The target was a broad-specificity NMP kinase from Glycomyces.

Target sequence: MRTELAPLLAVSGAPGAGKSTVFRELVAVAEGMVVIDIDELLEEGRLLGVLIAAPEAEPIWPAYRRMWRRITDMPRRAGHPVLFFSPDTPSDVDGATAHLLLDCADEVRAGRLQARGWNLDQITLALEDAQVYRAQFEAVVYTDDAEPPEVAERVLEWAKIFAPQ

Starting nanobody, numbered sequentially rather than by an antibody scheme: QVQLVESGGGLVQSGDSLRLSCTASGRLSGADVMGWYRQAPGKRRELVADITNGGSTGYADSVKGRFTISRDNTKDTVYLQMNSLKPEDTAVYYCNAARLFRKTFYWGKGTQVTVSS

Here is the predicted structure of the unmutated complex.
Amino acid sequence: MRTELAPLLAVSGAPGAGKSTVFRELVAVAEGMVVIDIDELLEEGRLLGVLIAAPEAEPIWPAYRRMWRRITDMPRRAGHPVLFFSPDTPSDVDGATAHLLLDCADEVRAGRLQARGWNLDQITLALEDAQVYRAQFEAVVYTDDAEPPEVAERVLEWAKIFAPQ
Amino acid sequence: QVQLVESGGGLVQSGDSLRLSCTASGRLSGADVMGWYRQAPGKRRELVADITNGGSTGYADSVKGRFTISRDNTKDTVYLQMNSLKPEDTAVYYCNAARLFRKTFYWGKGTQVTVSS
């Protein structure tokens, strides 16, 4: 009897990386994998009325993390790899098999965030955050040199490296 | 670093109104959350109101219907309109910003609100 779980594959990126677009593409086309966003249970940032990012939620963060570990373990016990989208860096995602960074050039990131209505200070911070991410990941898929369906296929190609065969 | 500057506190009488404002100097993400907390002497700091970048608001039960939080994202400023003030609203009011990417909380130095009978 096997006791090993199917892979937990964490996908992340700083603001403006294209995470939401890639997530939506993968939900539509991934087969044999479960694609999850950490924010999927939130309603306008709130879990059961509690704003998860706010300081008043800090005491429940350990339970929130245990909940996600349990949720992701369910498909993994059934033999299905999980692609887990979050803003976290590798040190924050315990038990992940591998970590992937979604990235793009600074000019592209700035343009995306400007179109989103971010001011210069917000954009500058996101560019600094992007550098912090780059220092912490070994595997990268770029979102600015292909259309979203092709980017999603590149993520799937990376994920299949870890598939049980 | 983000620095938060509160203003608008003071001494008022029961039934009066005050409007607090808090402006962030420094860089906040467009997705960051802002809010107001308060701490009375000998009590734990408690949530008063918070607001997401998208305008979703939450209030402590003790202030619902009397206080209103609002946000001007173009100025990185959050406001707390406090109506029908009561002596139990007496506290130091703190502005908070939560930077979601870094899971970091920034706190203002606080502004005193004192409501006399």

All structures here were modeled, so every effect on binding is a prediction.

## Step 1

The replacements were R to Y at position 27 and G to A at 30 in CDR1, and S to I at 56 in CDR2. R27 had formed a salt bridge with target E128, G30 had grazed target Q122, and S56 had hydrogen-bonded to target E44 and R46.

Following these replacements, the target was predicted to be bound far worse than by the parent, here the starting nanobody. No reliable pose emerged, perhaps because tyrosine lacks arginine's charge and isoleucine lacks serine's hydroxyl.

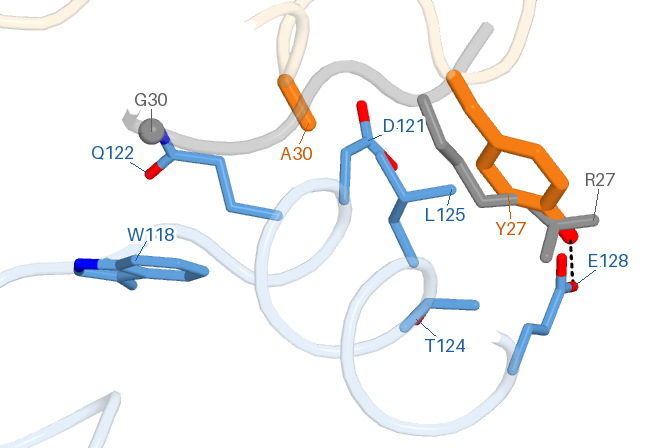
R27Y and G30A near target Q122, L125 and E128, with old side chains gray, new ones orange and target residues blue. The close-ups each come from a single predicted structure, whose polar contacts are dashed; some don't hold up in repeat predictions, and the text doesn't count them.

## Step 2

This step changed D to E at position 50, S to E at 56 and N to Y at 96. D50, in CDR2, had paired with target R46 and touched L51. S56 had bonded to target E44 and R46, and N96, in CDR3, had rested on target P55.

With these introduced, predicted affinity fell sharply, and the placement became uncertain. Glutamate at binder position 56 may have been repelled by target E44.

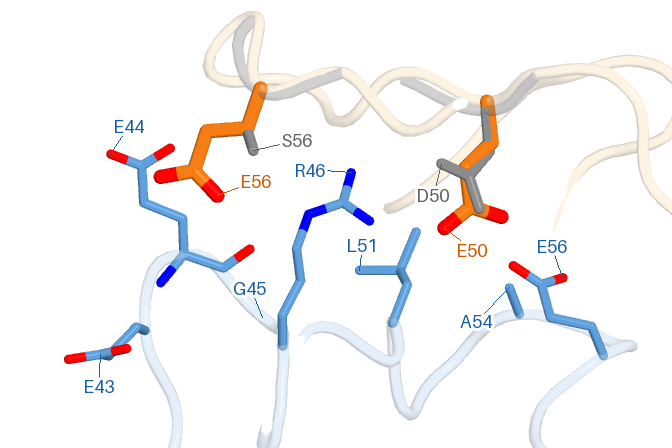
D50E and S56E laid onto the parent's pose, near target E44, R46 and L51.

## Step 3

Next came D to Y at position 50, L to Y at 100 and F to M at 105. D50 had paired with target R46. In CDR3, L100 had touched target A53, and F105 had lain against target A54, P55, E58 and W61.

For this variant, modeled binding deteriorated greatly, with no dependable pose. Flexible methionine may have been a poor substitute for a flat ring against proline and tryptophan.

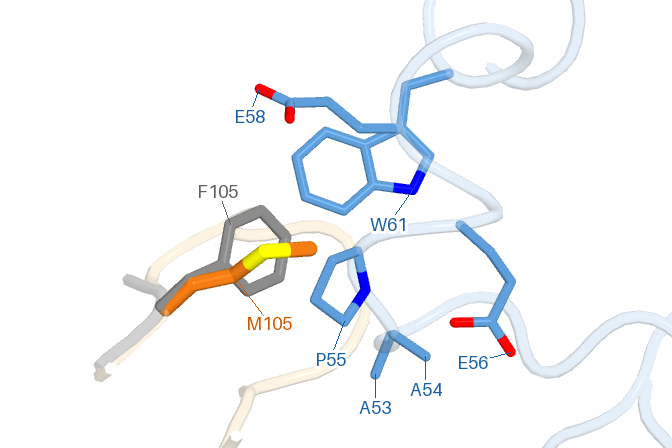
F105M laid onto the parent's pose, near target P55, E58 and W61.

## Step 4

The replacements were R to Y at position 27, S to D at 29 and F to Y at 105. R27 had paired with target E128, S29 had brushed target Q122 and L125, and F105 had met target P55 and W61.

Afterward, the target was expected to be bound far more weakly than by the parent. The pose was unresolved, and although tyrosine kept the ring at 105, the accompanying replacements obscured its effect.

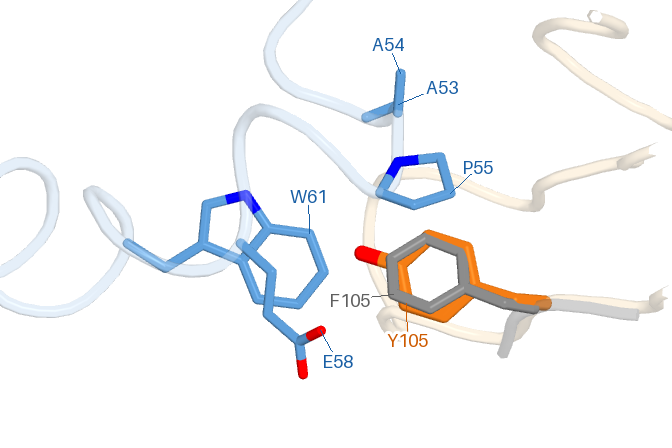
F105Y laid onto the parent's pose, near target P55, E58 and W61.

## Step 5

This step changed D to M at position 50, R to V at 99 and F to K at 101. D50 and R99 had formed salt bridges with target R46 and D129, respectively, while F101 had leaned on target D129 and Y133.

With these in place, computed affinity dropped steeply. The nanobody could not be placed reliably, possibly because neutral side chains could not sustain those charge pairs.

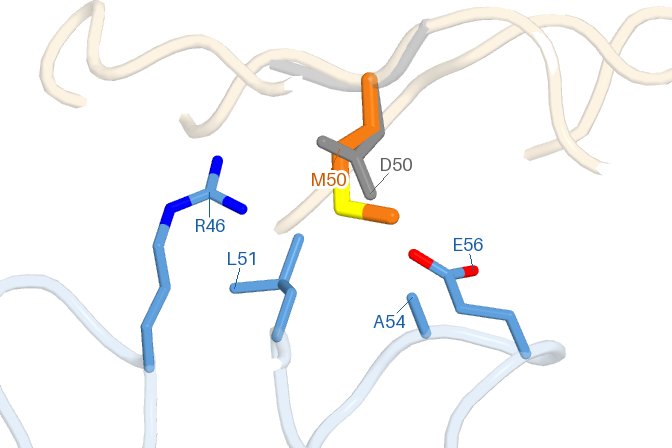
D50M laid onto the parent's pose, near target R46, L51 and E56.

## Step 6

Here the replacements were T to A at position 57, F to N at 101 and F to L at 105. T57 had grazed target R46, F101 had touched target D129 and Y133, and F105 had covered target P55 and W61.

For this variant, predicted binding worsened greatly, and no convincing pose formed. Shrinking both phenylalanines may have removed too much nonpolar surface.

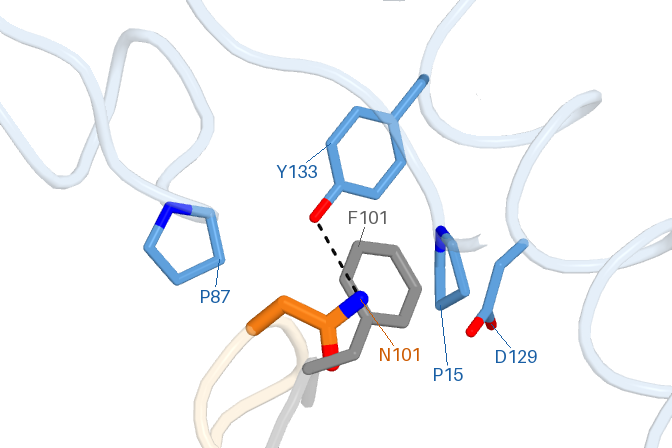
F101N near target P87, D129 and Y133.

## Step 7

This step changed L to A at position 28, N to S at 53 and L to W at 100. L28 had skimmed target Q122 and L125, N53 had made no lasting contact, and L100 had touched only target A53.

Following these replacements, the target was predicted to be bound far better than by the parent, and the variant became the new parent. W100 reached target I52, A53, W61 and Y64, while A28 and S53 made no stable contact. The broad indole probably filled a hydrophobic patch, though it was not tested alone. Elsewhere, framework D76 gained a hydrogen bond to target N119, and R27 loosened from target L125.

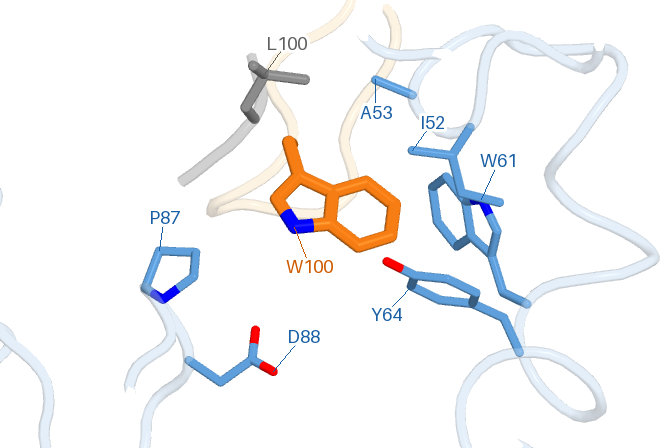
L100W near target I52, A53, W61 and Y64.

## Step 8

Next came D to E at position 50, G to S at 58 and F to M at 101. D50 had paired with target R46, G58 had barely reached that arginine, and F101 had touched target T89, D129 and Y133.

With these introduced, predicted affinity rose, and all three were carried forward into the parent. E50 lost the salt bridge but stayed on target L51, while S58 and S56 gained hydrogen bonds to target R46, plausibly compensating. M101 still met target D129 and Y133, suggesting that a ring was dispensable there.

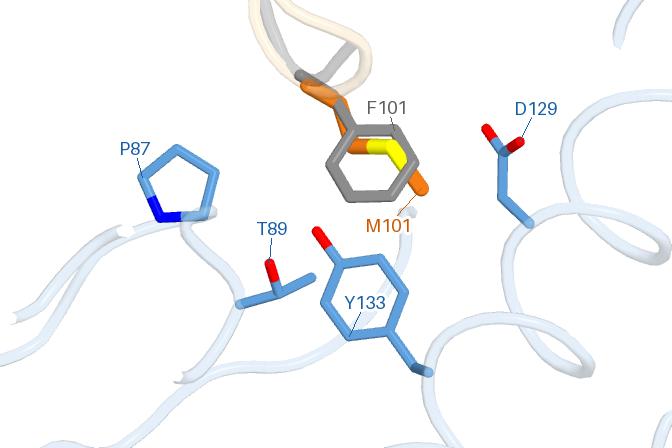
F101M near target T89, D129 and Y133.

## Step 9

The replacements were R to L at position 27, M to W at 101 and F to H at 105. R27 now only brushed target L125, M101 had touched target D129 and Y133, and F105 had met target P55 and W61.

For this variant, modeled binding deteriorated sharply, leaving no trustworthy pose. Tryptophan may have crowded its site, or histidine may have been too polar for its neighbors.

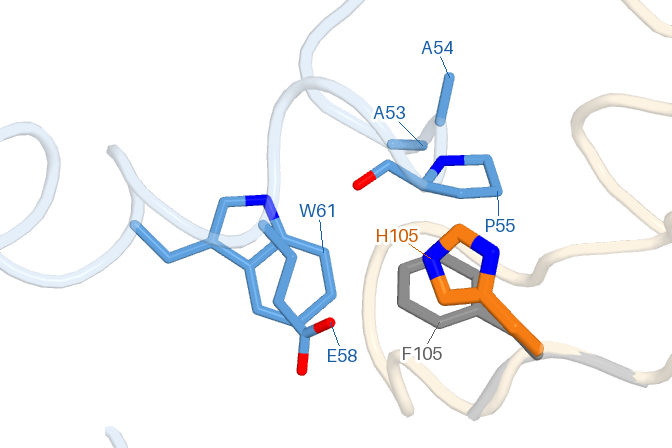
F105H laid onto the parent's pose, near target P55, E58 and W61.

## Step 10

This step changed E to D at position 50 and S to G at 58, both reversions, and W to K at 100. E50 had touched target L51, S58 had bonded to target R46, and W100 had lain against target A53, W61 and Y64.

Afterward, the target was expected to be bound far worse than by the parent. D50 regained its salt bridge, G58 lost the hydrogen bond, and K100 paired with target D39 but left W61 and Y64. The new charge pairs apparently could not replace the aromatic packing.

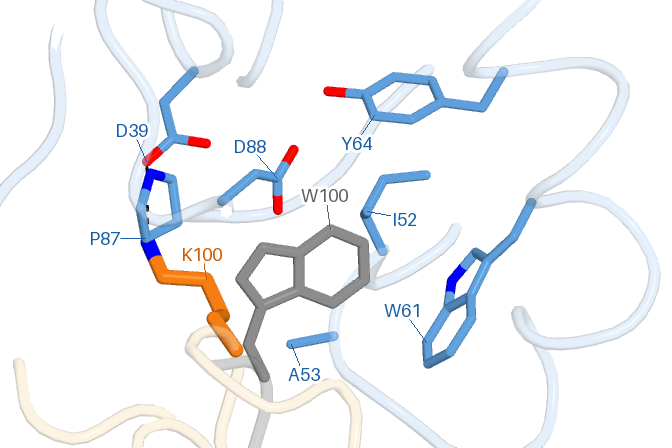
W100K near target D39, A53, W61 and Y64.

## Step 11

Here the replacements were G to W at position 30, S to V at 56 and F to L at 105. G30 had grazed target Q122, S56 had bonded to target E44 and R46, and F105 had covered target P55 and W61.

With these in place, computed affinity fell steeply, and the pose was undetermined. Losing the hydroxyl at 56 or the ring at 105 could have been responsible, as could the added bulk at 30.

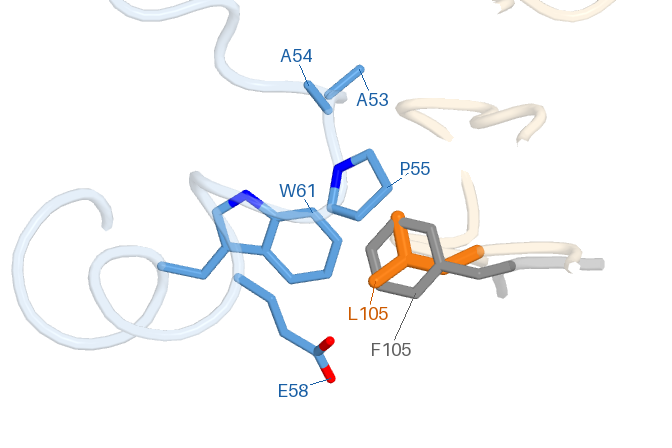
F105L near target P55, E58 and W61.

## Step 12

Next came S to E at position 29, V to T at 33 and S to L at 58. S29 had lightly touched target D121 and its neighbors, V33 had rested on target L51, and S58 had bonded to target R46.

For this variant, predicted binding declined greatly, with no settled pose. Glutamate near an aspartate, threonine against a leucine and leucine beside an arginine were all plausible mismatches.

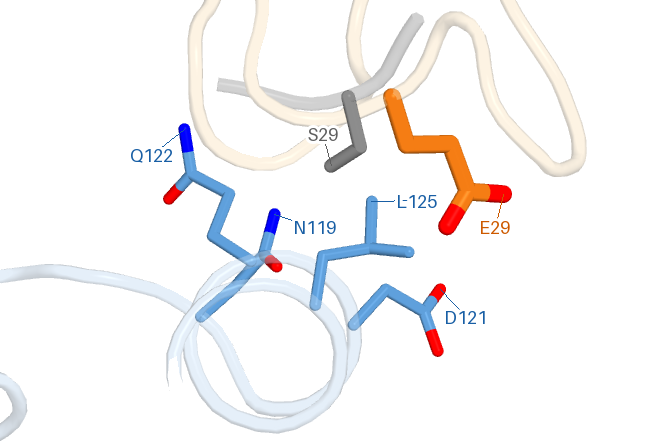
S29E near target N119, D121, Q122 and L125.

## Step 13

This step changed E to S at position 50, S to T at 58 and F to L at 105. E50 had touched target L51, S58 had bonded to target R46, and F105 had met target P55 and W61.

Following these replacements, the target was predicted to be bound far worse than by the parent. No reliable pose emerged. Threonine retained a hydroxyl, so reduced packing at 50 or 105 seemed the likelier cause.

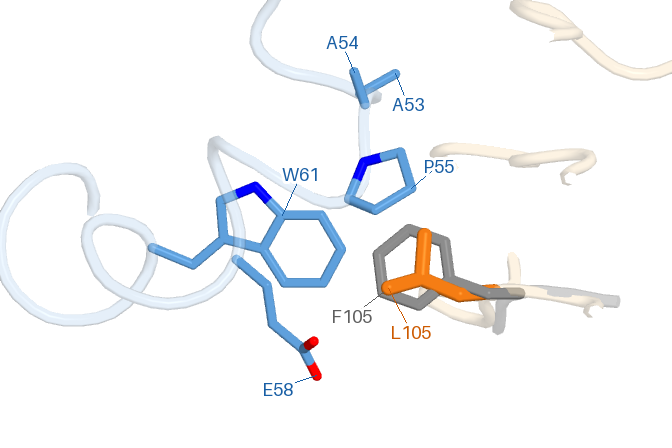
F105L beside target A54, P55 and W61.

## Step 14

The replacements were V to W at position 33, E to L at 50 and R to T at 102. V33 and E50 had both contacted target L51, and R102 had formed a salt bridge with target D129.

With these introduced, modeled affinity dropped sharply, and the placement was uncertain. Tryptophan may have overfilled the space beside target L51, while threonine offered no charge to D129.

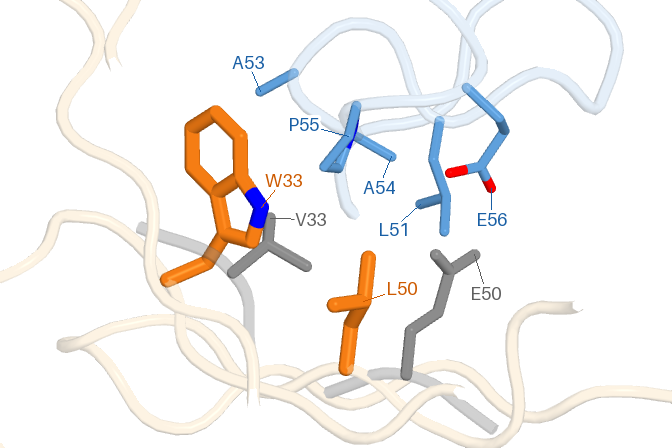
V33W and E50L near target L51, P55 and E56.

## Step 15

This step changed V to S at position 33, W to F at 100 and M to F at 101. V33 had rested on target L51, W100 on target A53, W61 and Y64, and M101 on target D129 and Y133.

For this variant, predicted binding deteriorated greatly. S33 scarcely reached target L51, and F100 touched target L51 and A53 but missed W61 and Y64. S58 lost its bond to target R46, and the framework lost bonds to target N119 and Q122. These losses apparently outweighed F101's added contacts with target A14, P15 and P87 and a new salt bridge between E50 and target R46.

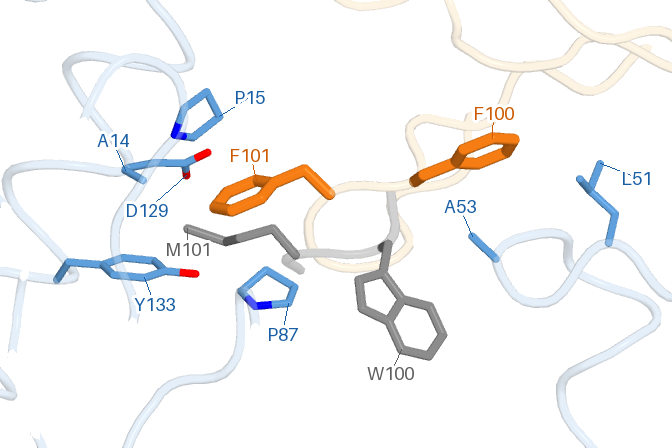
W100F and M101F near target P15, L51, A53, D129 and Y133.

## What the predictions favor

The best design came from step 8 and was predicted to bind far better than the starting nanobody. It carried L28A, D50E, N53S, G58S, L100W and F101M.

Final sequence: QVQLVESGGGLVQSGDSLRLSCTASGRASGADVMGWYRQAPGKRRELVAEITSGGSTSYADSVKGRFTISRDNTKDTVYLQMNSLKPEDTAVYYCNAARWMRKTFYWGKGTQVTVSS

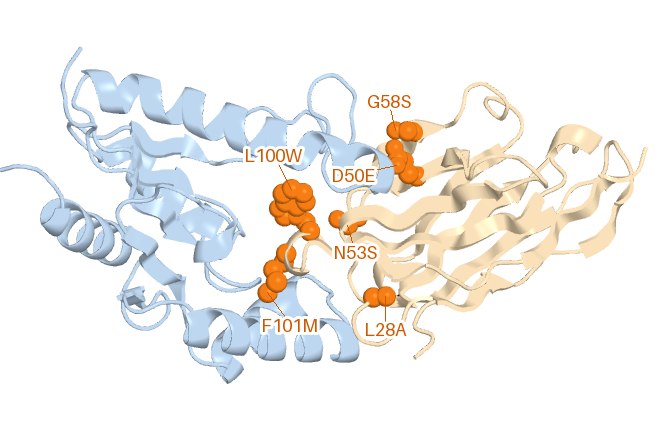
The final complex, with the target pale blue, the binder pale orange and side chains that differ from the start as orange spheres.

Because replacements always came in groups, individual preferences remain inferences. The predictions favor tryptophan at binder position 100, reaching target W61 and Y64, and phenylalanine at 105, against target P55 and W61. They also favor valine at 33 beside target L51, an acidic residue at 50, serines at 56 and 58 for target R46, and methionine or phenylalanine at 101 against target Y133. Basic residues suit the acidic sites, with R99 and R102 at target D129 and K103 at target D88.

The models argue against replacing F105, shrinking W100, removing the hydroxyl at 56 or trading nonpolar packing for a salt bridge.